Researcher: The target is a cyclophilin-like protein from Exiguobacterium, possibly a single domain of it, and the binder is a nanobody.

Target sequence: MQIEIDDHVVVLELEPNKTTELLRKTAPFTIKMDDLHGNEKFHYFEQSFPVDPKLVRLIEAGDVMMYQNNCLVIFYETLKPTTRYTRIGKIKDVEQLLPRLGHGSVEVRFF

Starting nanobody: QVQLQESGGGLVQPGGSLRLSCAASGTIISGHIMGWYRQAPGKERELVASIATPSSTYYAESVEGRFTISRDNVKNTLYLQMNSLKPEDTAMYYCRDYAENSWGQGTQVTVSS

A model of the two together, with the target as the first chain:
């Protein structure tokens, strides 16, 4: 799966699971992602996804997770999480997106 | 149906304090990403603070160190403690539940001498 912010396109390497199967079938889509904590972007979908939440030991920049059953999260900082996530995947070459993943909302296209 | 009801706004002198409340009904806000926004006359609505579980928070640079967002899960209520208020904090303040895509009606905060 690919993602685009402004004119930058990178690969999102999907974790093989039921969540990402449905997410891939939902593509293409464009979502507005809001900022949280200055280290992640999030979006609540109108639909729910099948999930398998687990405690992740370490989150790194480029990790993509599902929070609860309908909140997609893109992390752009390293952190130790305090809640459970279902892993969606990892963005390759996330450094190309970092200037775009600053403060404020951003439009993200998945295709 | 989800309803968010803000309260606690009013007129205050510079340097003063106010605590805004956002009482939620029709949903349990525990675990939801929630936020406070404000809109001054002639300006666009801007994010002031947000909170996620458990106890992770974000603040706009203009309010960091002065404002504190918090949540009482027993009362199902979101708070914004506003200290060291400035005239530029004058705005209508809105509560948002991102999980429900819901907004409150707003409470006015006016800071003037």
């Amino acid at each position: 799966m690919q993602i685009e912010i402004d004119d930058h396109v990178v690969v999102l390497e999907l974790e093989p699971n039921k969540t990402t199967e449905l997410l891939r079938k939902t593509a293409p889509f464009t979502i507005k992602m809001d900022d949280l904590h200055g280290n992640e972007k999030f979006h609540y979908f109108e639909q729910s996804f099948p999930v398998d939440p687990k405690l992740v030991r370490l989150i790194e920049a480029g990790d993509v997770m599902m929070y609860q059953n309908n909140c997609l999260v893109i992390f752009y900082e390293t952190l130790k999480p305090t809640t459970r996530y279902t892993r969606i995947g990892k963005i390759k070459d996330v450094e190309q997106l970092l200037p775009r993943l600053g403060h404020g909302s951003v439009e993200v296209r998945f295709f | 149906q989800v309803q968010l009801q803000e309260s606690g706004g009013g007129l205050v002198q510079p340097g003063g304090s106010l605590r805004l409340s956002c009482a939620a009904s029709g949903t349990i806000i525990s675990g939801h990403i929630m936020g406070w926004y404000r809109q001054a006359p002639g300006k666009e609505r801007e994010l002031v603070a947000s909170i996620a579980t458990p106890s992770s928070t974000y603040y706009a640079e203009s309010v960091e160190g002065r404002f504190t967002i918090s949540r009482d899960n027993v009362k199902n209520t979101l708070y914004l403690q506003m200290n060291s208020l400035k005239p530029e904090d004058t705005a209508m303040y809105y509560c948002r539940d991102y999980a429900e895509n819901s907004w409150g009606q707003g409470t006015q905060v006016t800071v003037s001498s």

With each chain numbered sequentially, rather than by an antibody scheme, where is the site?

Modeller: It spans the target's strand residues Asp34, Leu36, Glu40, Phe42, Tyr44, Tyr67 and Cys71, and loop residues His37, Gly38, Gln68, Thr82, Thr83 and Tyr85. Initially the binder's CDR1 meets Tyr67, Gln68 and the Leu36, Phe42 and Tyr44 patch, CDR2 lies along Leu36 and His37, and CDR3 covers Asp34, Phe42 and Tyr44. All structures and binding effects here are inferred by computation, not observed.

Researcher: Would p.Ile33Phe/p.Tyr58Ile/p.Arg96Ser in the binder tighten or loosen its grip?

Modeller: Loosen it, the predictions say, so the starting design remains the parent sequence. There, Ile33 rests against the target's hydrophobic patch, Tyr58 against His37, and Arg96 forms a salt bridge with Asp34. The variant cannot be placed reliably. Crowding by phenylalanine or loss of the charge pair could each contribute.

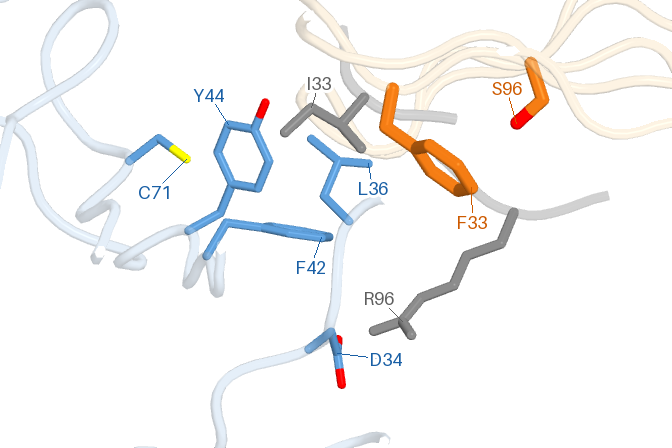
The binder's p.Ile33Phe/p.Arg96Ser near target Asp34, Leu36, Phe42 and Tyr44, with old side chains gray, new ones orange and target residues blue. Only one of the repeated predictions is pictured each time, with dashes for its possible hydrogen bonds; the discussion ignores those that don't recur across predictions.

Researcher: Could p.Ser30Glu/p.Ala52Lys cost the binder some grip?

Modeller: No, the predicted grip tightens greatly, and this design becomes the parent sequence. In CDR2, Ala52 only contacts the target's Leu36. Lysine lies along Leu36 and Tyr67, forms a salt bridge with Glu40 and hydrogen-bonds to Tyr85, suiting both its greasy stem and charged tip. Glu30 in CDR1 merely grazes Gln68, and the binder's Gly31 and Ser56 lose backbone bonds to Gln68 and His37. Lysine is the likelier cause, though it isn't tested alone.

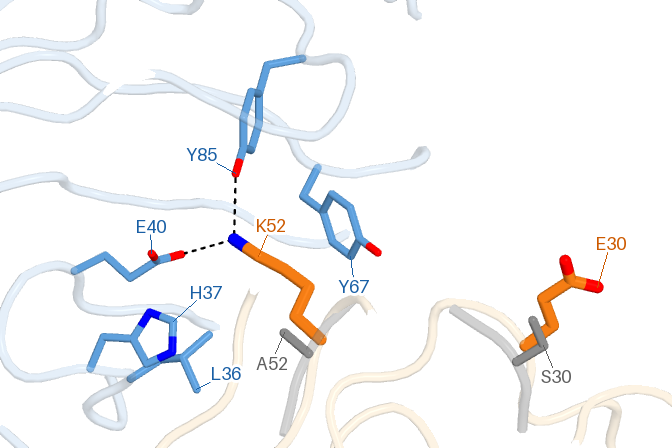
The p.Ser30Glu/p.Ala52Lys substitutions, with target Leu36, Glu40, Tyr67 and Tyr85.

Researcher: If we swap in p.Ser50Lys/p.Ser56Ile, does the binder hold on any differently?

Modeller: Yes, its modelled hold falls sharply. Both CDR2 serines skim the target's Leu36, and Ser56 also brushes His37. No dependable binding arrangement emerges for the variant, perhaps because larger side chains lack room there.

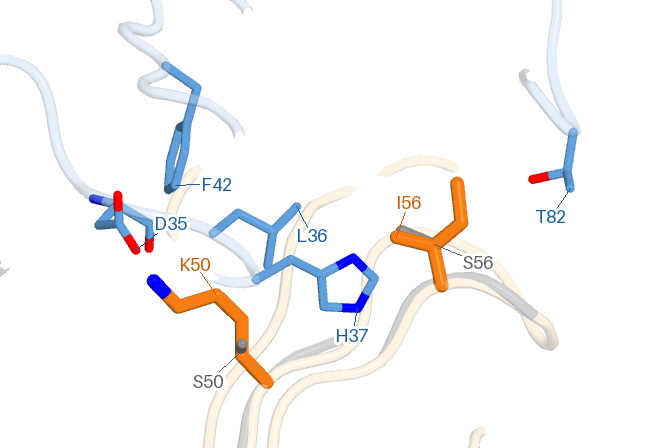
The p.Ser50Lys/p.Ser56Ile variant laid onto the parent's pose, near target Leu36 and His37.

Researcher: Does p.Gly31Asn/p.Ser50Pro/p.Ala99Thr strengthen or weaken the complex?

Modeller: It weakens the predicted complex severely, leaving its geometry uncertain. In the parent sequence, Gly31 bonds through its backbone to the target's Tyr67, Ser50 skims Leu36, and Ala99 in CDR3 sits against Tyr44. Added bulk or proline's restricted backbone might disturb that fit.

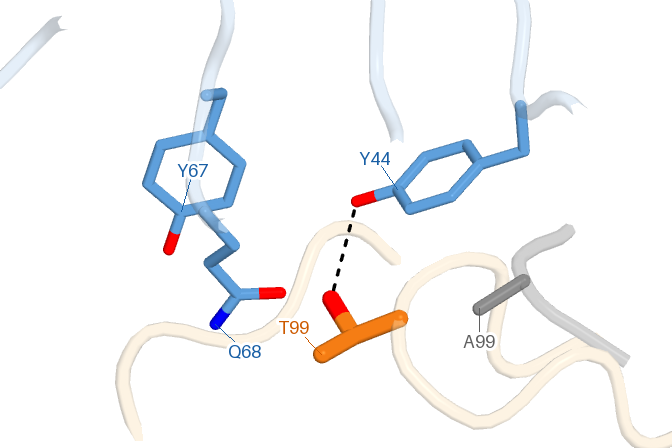
The p.Ala99Thr substitution, with target Tyr44, Tyr67 and Gln68.

Researcher: Is p.Ile28Thr/p.Lys52Ala/p.Thr57Ile a gain, a loss or neutral for binding?

Modeller: A large predicted loss. Alanine gives up Lys52's links to the target's Glu40 and Tyr85, and only brushes His37 and Tyr67. Ile57 loses Thr57's backbone bond to His37, while position 28 has no lasting contact either way. This supports an anchoring role for lysine without isolating it.

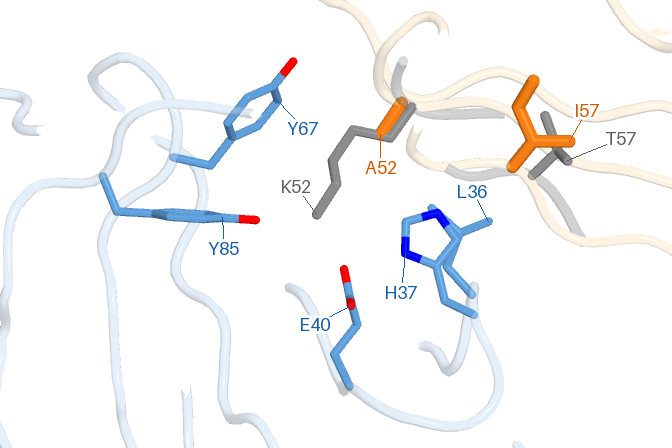
The p.Lys52Ala/p.Thr57Ile substitutions, with target His37, Glu40, Tyr67 and Tyr85.

Researcher: Would p.Ile33Tyr/p.Ala99Ile tighten or loosen the grip?

Modeller: Loosen it greatly, by prediction, with no trustworthy placement. The binder's Ile33 and Ala99 both nestle against the target's Tyr44, and Ile33 also meets Phe42 and bonds to Tyr44 through its backbone. Enlarging both plausibly overfills that space.

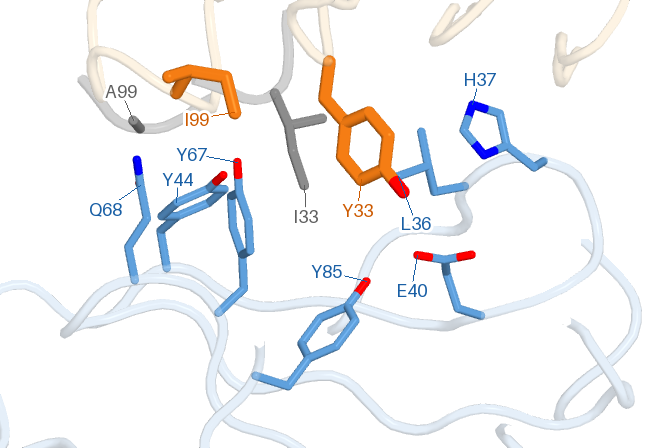
The p.Ile33Tyr/p.Ala99Ile substitutions, with target Leu36, Tyr44 and Tyr67.

Researcher: Could p.Ser50Asp/p.Tyr98Val cost some grip?

Modeller: No, the computed grip stays about as before, and the parent sequence is kept. Asp50 replaces a faint contact with the target's Leu36 by a hydrogen bond to His37. In CDR3, Val98 retains tyrosine's contacts with Phe42 and Tyr44 but misses Asp34. The binder's Glu30 gains a backbone bond to Gln68, while Thr57 loses its bond to His37. These changes may offset each other.

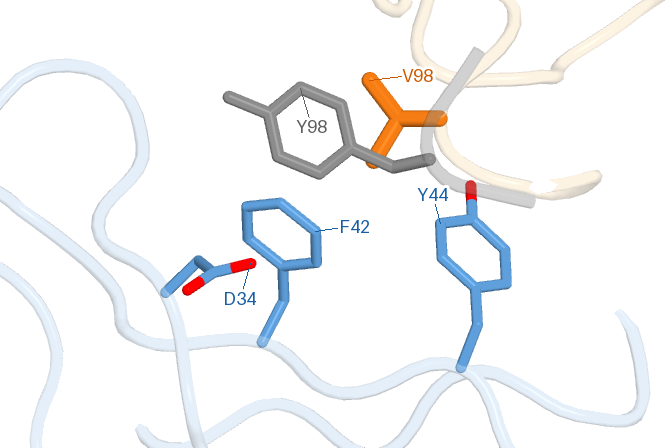
The p.Tyr98Val substitution, with target Asp34, Phe42 and Tyr44.

Researcher: With p.Thr57Arg/p.Tyr58Lys swapped in, does the hold differ?

Modeller: Yes, it is predicted to hold far better, making this the parent sequence. Arg57 loses threonine's backbone bond and only grazes the target's His37. Lys58 still lies against His37, as tyrosine does, and adds a hydrogen bond to its backbone. The binder's Ser50 and Ser56 also gain bonds to His37. That polar network probably explains the improvement, though neither substitution can claim it alone.

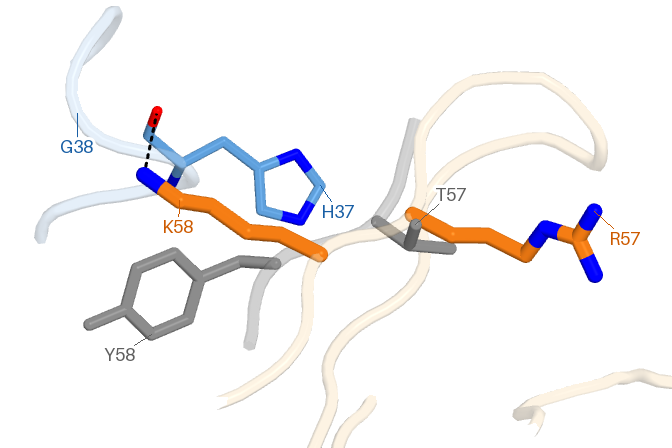
The p.Thr57Arg/p.Tyr58Lys substitutions, with target His37 and Gly38.

Researcher: Does p.Ile33Val/p.Ser55Tyr strengthen or weaken the complex?

Modeller: Weakens it, in the modelling. Val33 preserves isoleucine's contacts with the target's Leu36, Phe42 and Tyr44, including the backbone bond. Tyr55 in CDR2 leans on Thr82, which serine only brushes. The contacts don't explain the decline, although the shorter valine may fill the patch less well.

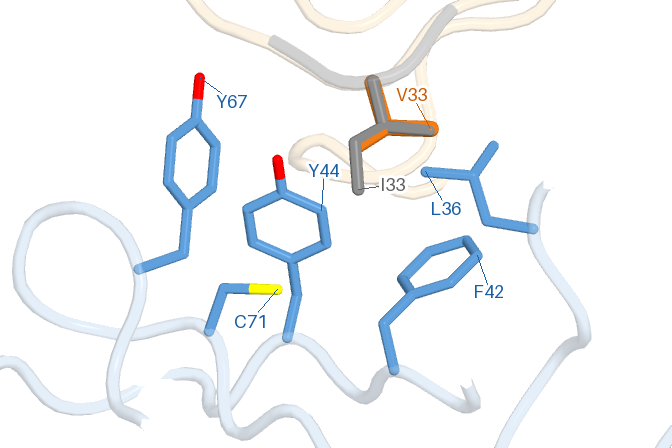
The p.Ile33Val substitution, with target Leu36, Phe42 and Tyr44.

Researcher: How would you label p.Gly31Lys/p.Ser56Thr/p.Tyr98Gly: gain, loss or neutral?

Modeller: A heavy computed loss, with no credible arrangement on the target. In the parent sequence, Gly31 bonds to Tyr67, Ser56 bonds to His37, and Tyr98 covers Asp34, Phe42 and Tyr44. Glycine removes that cover, while the other substitutions may crowd their surroundings.

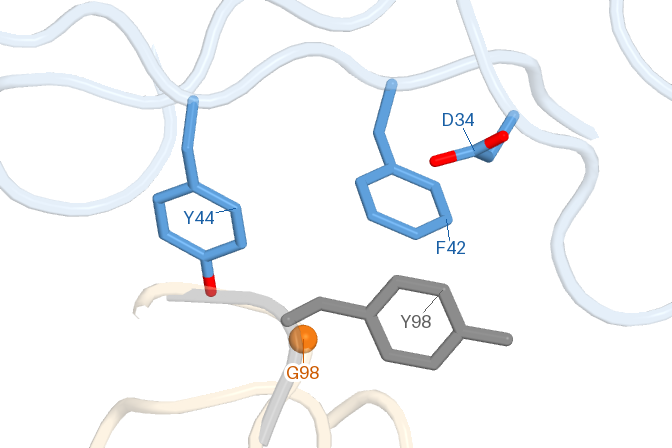
The p.Tyr98Gly substitution laid onto the parent's pose, with target Asp34, Phe42 and Tyr44.

Researcher: Would p.Arg57Lys/p.Tyr98Arg make the grip tighter or looser?

Modeller: Much looser, as predicted, and the binder's position becomes unclear. Position 57 keeps its charge and has little contact with the target's His37 to lose. Suspicion therefore falls on Arg98, whose charge may suit Phe42 and Tyr44 poorly despite Asp34 lying nearby.

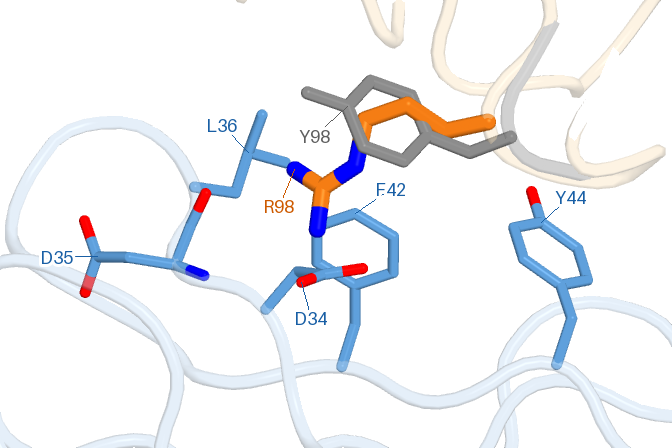
The p.Tyr98Arg substitution laid onto the parent's pose, with target Asp34, Phe42 and Tyr44.

Researcher: Could p.Gly31Phe/p.Tyr98Phe cost the binder grip?

Modeller: Yes, the expected grip loosens considerably. Phe98 keeps tyrosine's contacts, and Phe31 keeps the backbone bond to the target's Tyr67 while adding contact with Gln68. Elsewhere, the binder's Leu47 and Ser55 settle against His37 and Thr82, but Lys52 leaves Leu36, and Ser56 and Lys58 lose their bonds to His37. Bulk at 31 may be unsettling CDR2's fit from a distance.

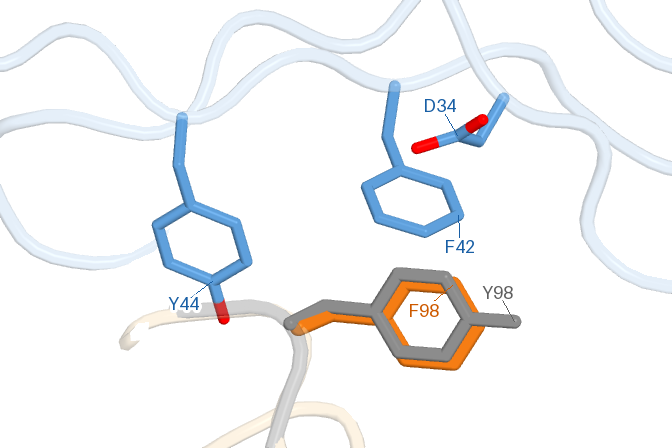
The p.Tyr98Phe substitution, with target Asp34, Phe42 and Tyr44.

Researcher: If we swap in p.Ile28Asp/p.Ser55Gly/p.Arg57Ile, does the hold change?

Modeller: Yes, the predicted hold improves, and this design becomes the parent sequence. The contacts don't say why. Before and after, position 28 has no steady partner, 55 brushes the target's Thr82, and 57 brushes His37. Glycine might ease the CDR2 turn, but that is conjecture.

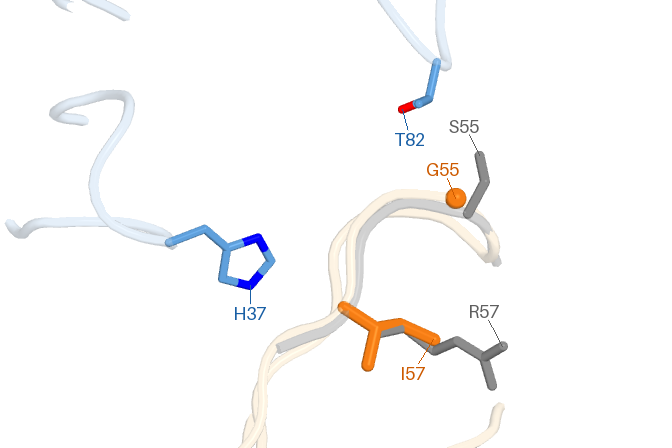
The p.Ser55Gly/p.Arg57Ile substitutions, with target His37 and Thr82.

Researcher: Does p.Ser50Pro/p.Ser56Arg/p.Tyr98His strengthen or weaken the complex?

Modeller: It weakens the modelled complex greatly. Pro50 rests against the target's Leu36 and His37 but loses serine's backbone and side-chain bonds to His37. Arg56 also forfeits a bond to that histidine, and the binder's Glu30 loses its backbone bond to Gln68. His98 still meets Phe42 and Tyr44, so the lost hydrogen bonds are the likelier explanation.

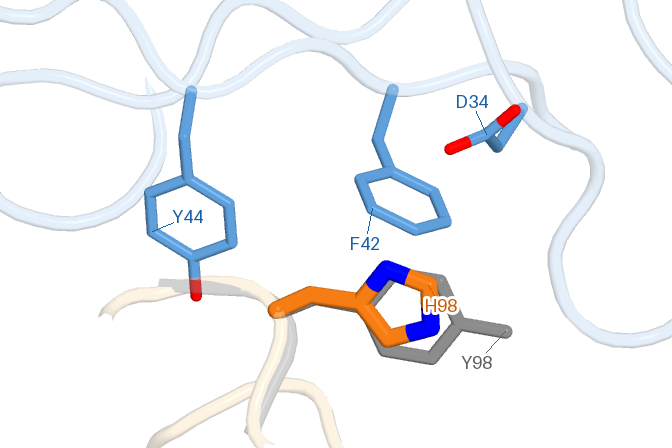
The p.Tyr98His substitution, with target Asp34, Phe42 and Tyr44.

Researcher: Gain, loss or neutral for p.Glu30Tyr/p.His32Asn?

Modeller: A predicted loss. In CDR1, Tyr30 only grazes the target's Gln68, where Glu30 makes a backbone bond. Asn32 bonds to Gln68, whereas histidine just brushes it and Tyr44, and Gly31 gains a backbone bond to Gln68 too. With bonds gained as well as lost, the contacts leave the result unexplained.

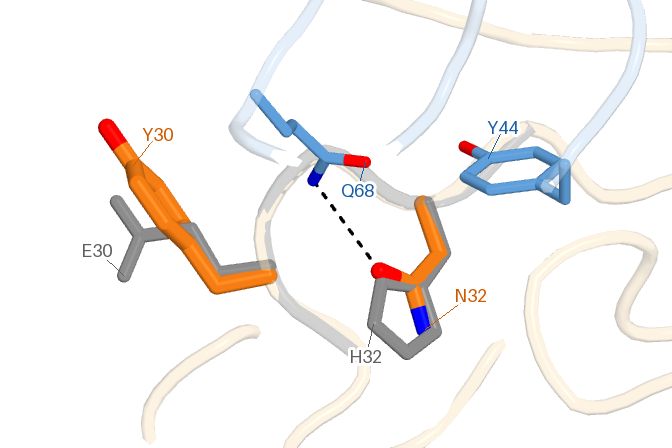
The p.Glu30Tyr/p.His32Asn substitutions, with target Tyr44 and Gln68.

Researcher: Would p.Ile33Tyr/p.Ser50Arg tighten or loosen the grip?

Modeller: Loosen it sharply in the predictions, which find no convincing placement. Ile33 fits against the target's Leu36, Phe42 and Tyr44, and Ser50 bonds to His37. Both replacements are much bulkier, so either could obstruct the approach.

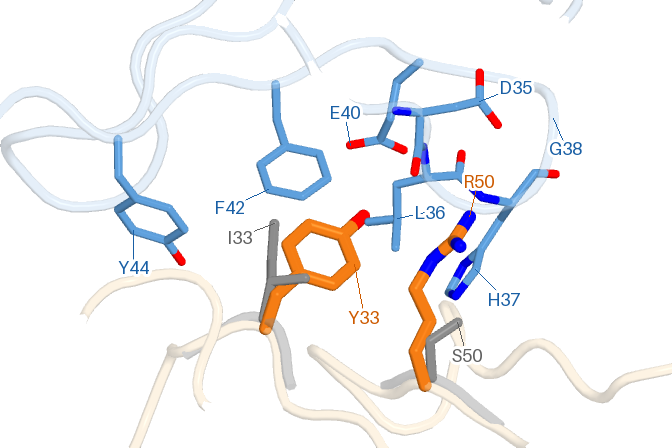
The p.Ile33Tyr/p.Ser50Arg substitutions laid onto the parent's pose, with target Leu36, His37, Phe42 and Tyr44.

Researcher: Could p.Lys52Asn/p.Ile57Leu cost some grip?

Modeller: Yes, the computed grip loosens greatly and the binder shifts. Asn52 only skims the target's Leu36 and Glu40, losing lysine's salt bridge and its contacts with Tyr67 and Tyr85. Leu57 loses even isoleucine's light touch on His37. The binder's Leu47 and Ser50 gain contact around Leu36, but Glu30 releases Gln68, and Thr53 releases Thr82 and Thr83. Like alanine, asparagine probably lacks the reach and charge needed.

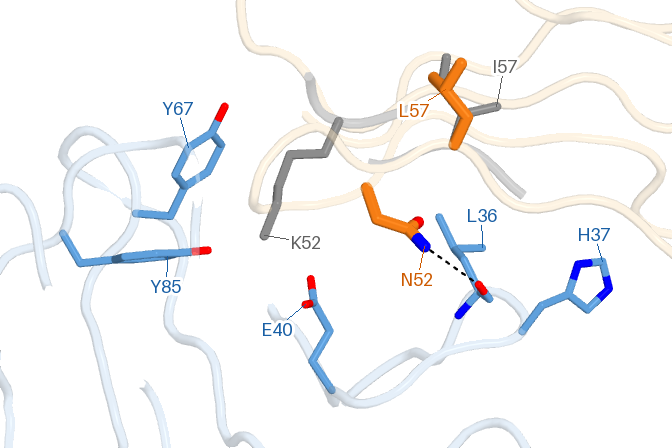
The p.Lys52Asn/p.Ile57Leu substitutions, with target Leu36, Glu40, Tyr67 and Tyr85.

Researcher: Which design is best overall?

Modeller: The one carrying p.Ile28Asp/p.Ser30Glu/p.Ala52Lys/p.Ser55Gly/p.Thr57Ile/p.Tyr58Lys. It is predicted to bind far better than the start, with a confidently modelled interface.

Final sequence: QVQLQESGGGLVQPGGSLRLSCAASGTDIEGHIMGWYRQAPGKERELVASIKTPGSIKYAESVEGRFTISRDNVKNTLYLQMNSLKPEDTAMYYCRDYAENSWGQGTQVTVSS

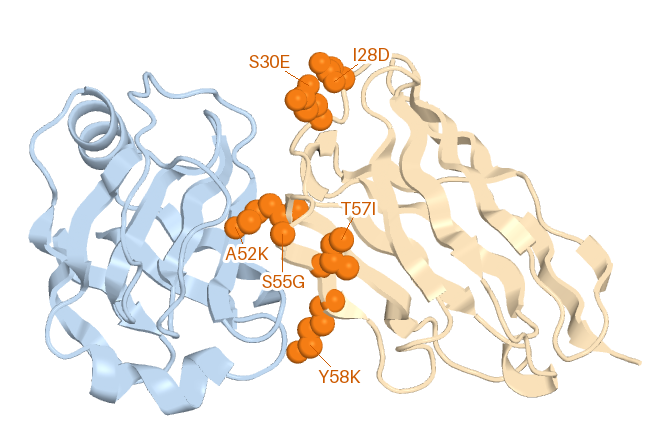
The whole final complex, with the target pale blue, the binder pale orange and side chains differing from the start as orange spheres.

Researcher: What does this target want from a binder?

Modeller: The predictions favor a long, positive side chain at binder position 52, where lysine crosses the target's Leu36 and Tyr67 to reach Glu40 and Tyr85. Around the target's His37, they favor small polar residues at 50 and 56, with Lys58 alongside. The hydrophobic patch suits the binder's Ile33, a compact Ala99, and Tyr98, though valine there is tolerated alongside Asp50. At the edges, the backbones of Glu30 and Gly31 hold the target's Gln68 and Tyr67, while Thr53 meets Thr82 and Thr83.

Every design combines substitutions, so individual warnings are inferences. Still, the predictions argue against shortening Lys52, enlarging Gly31, Ser56 or Ala99, placing aromatic rings at 33, putting proline or long basic residues at 50, and using glycine or arginine at 98.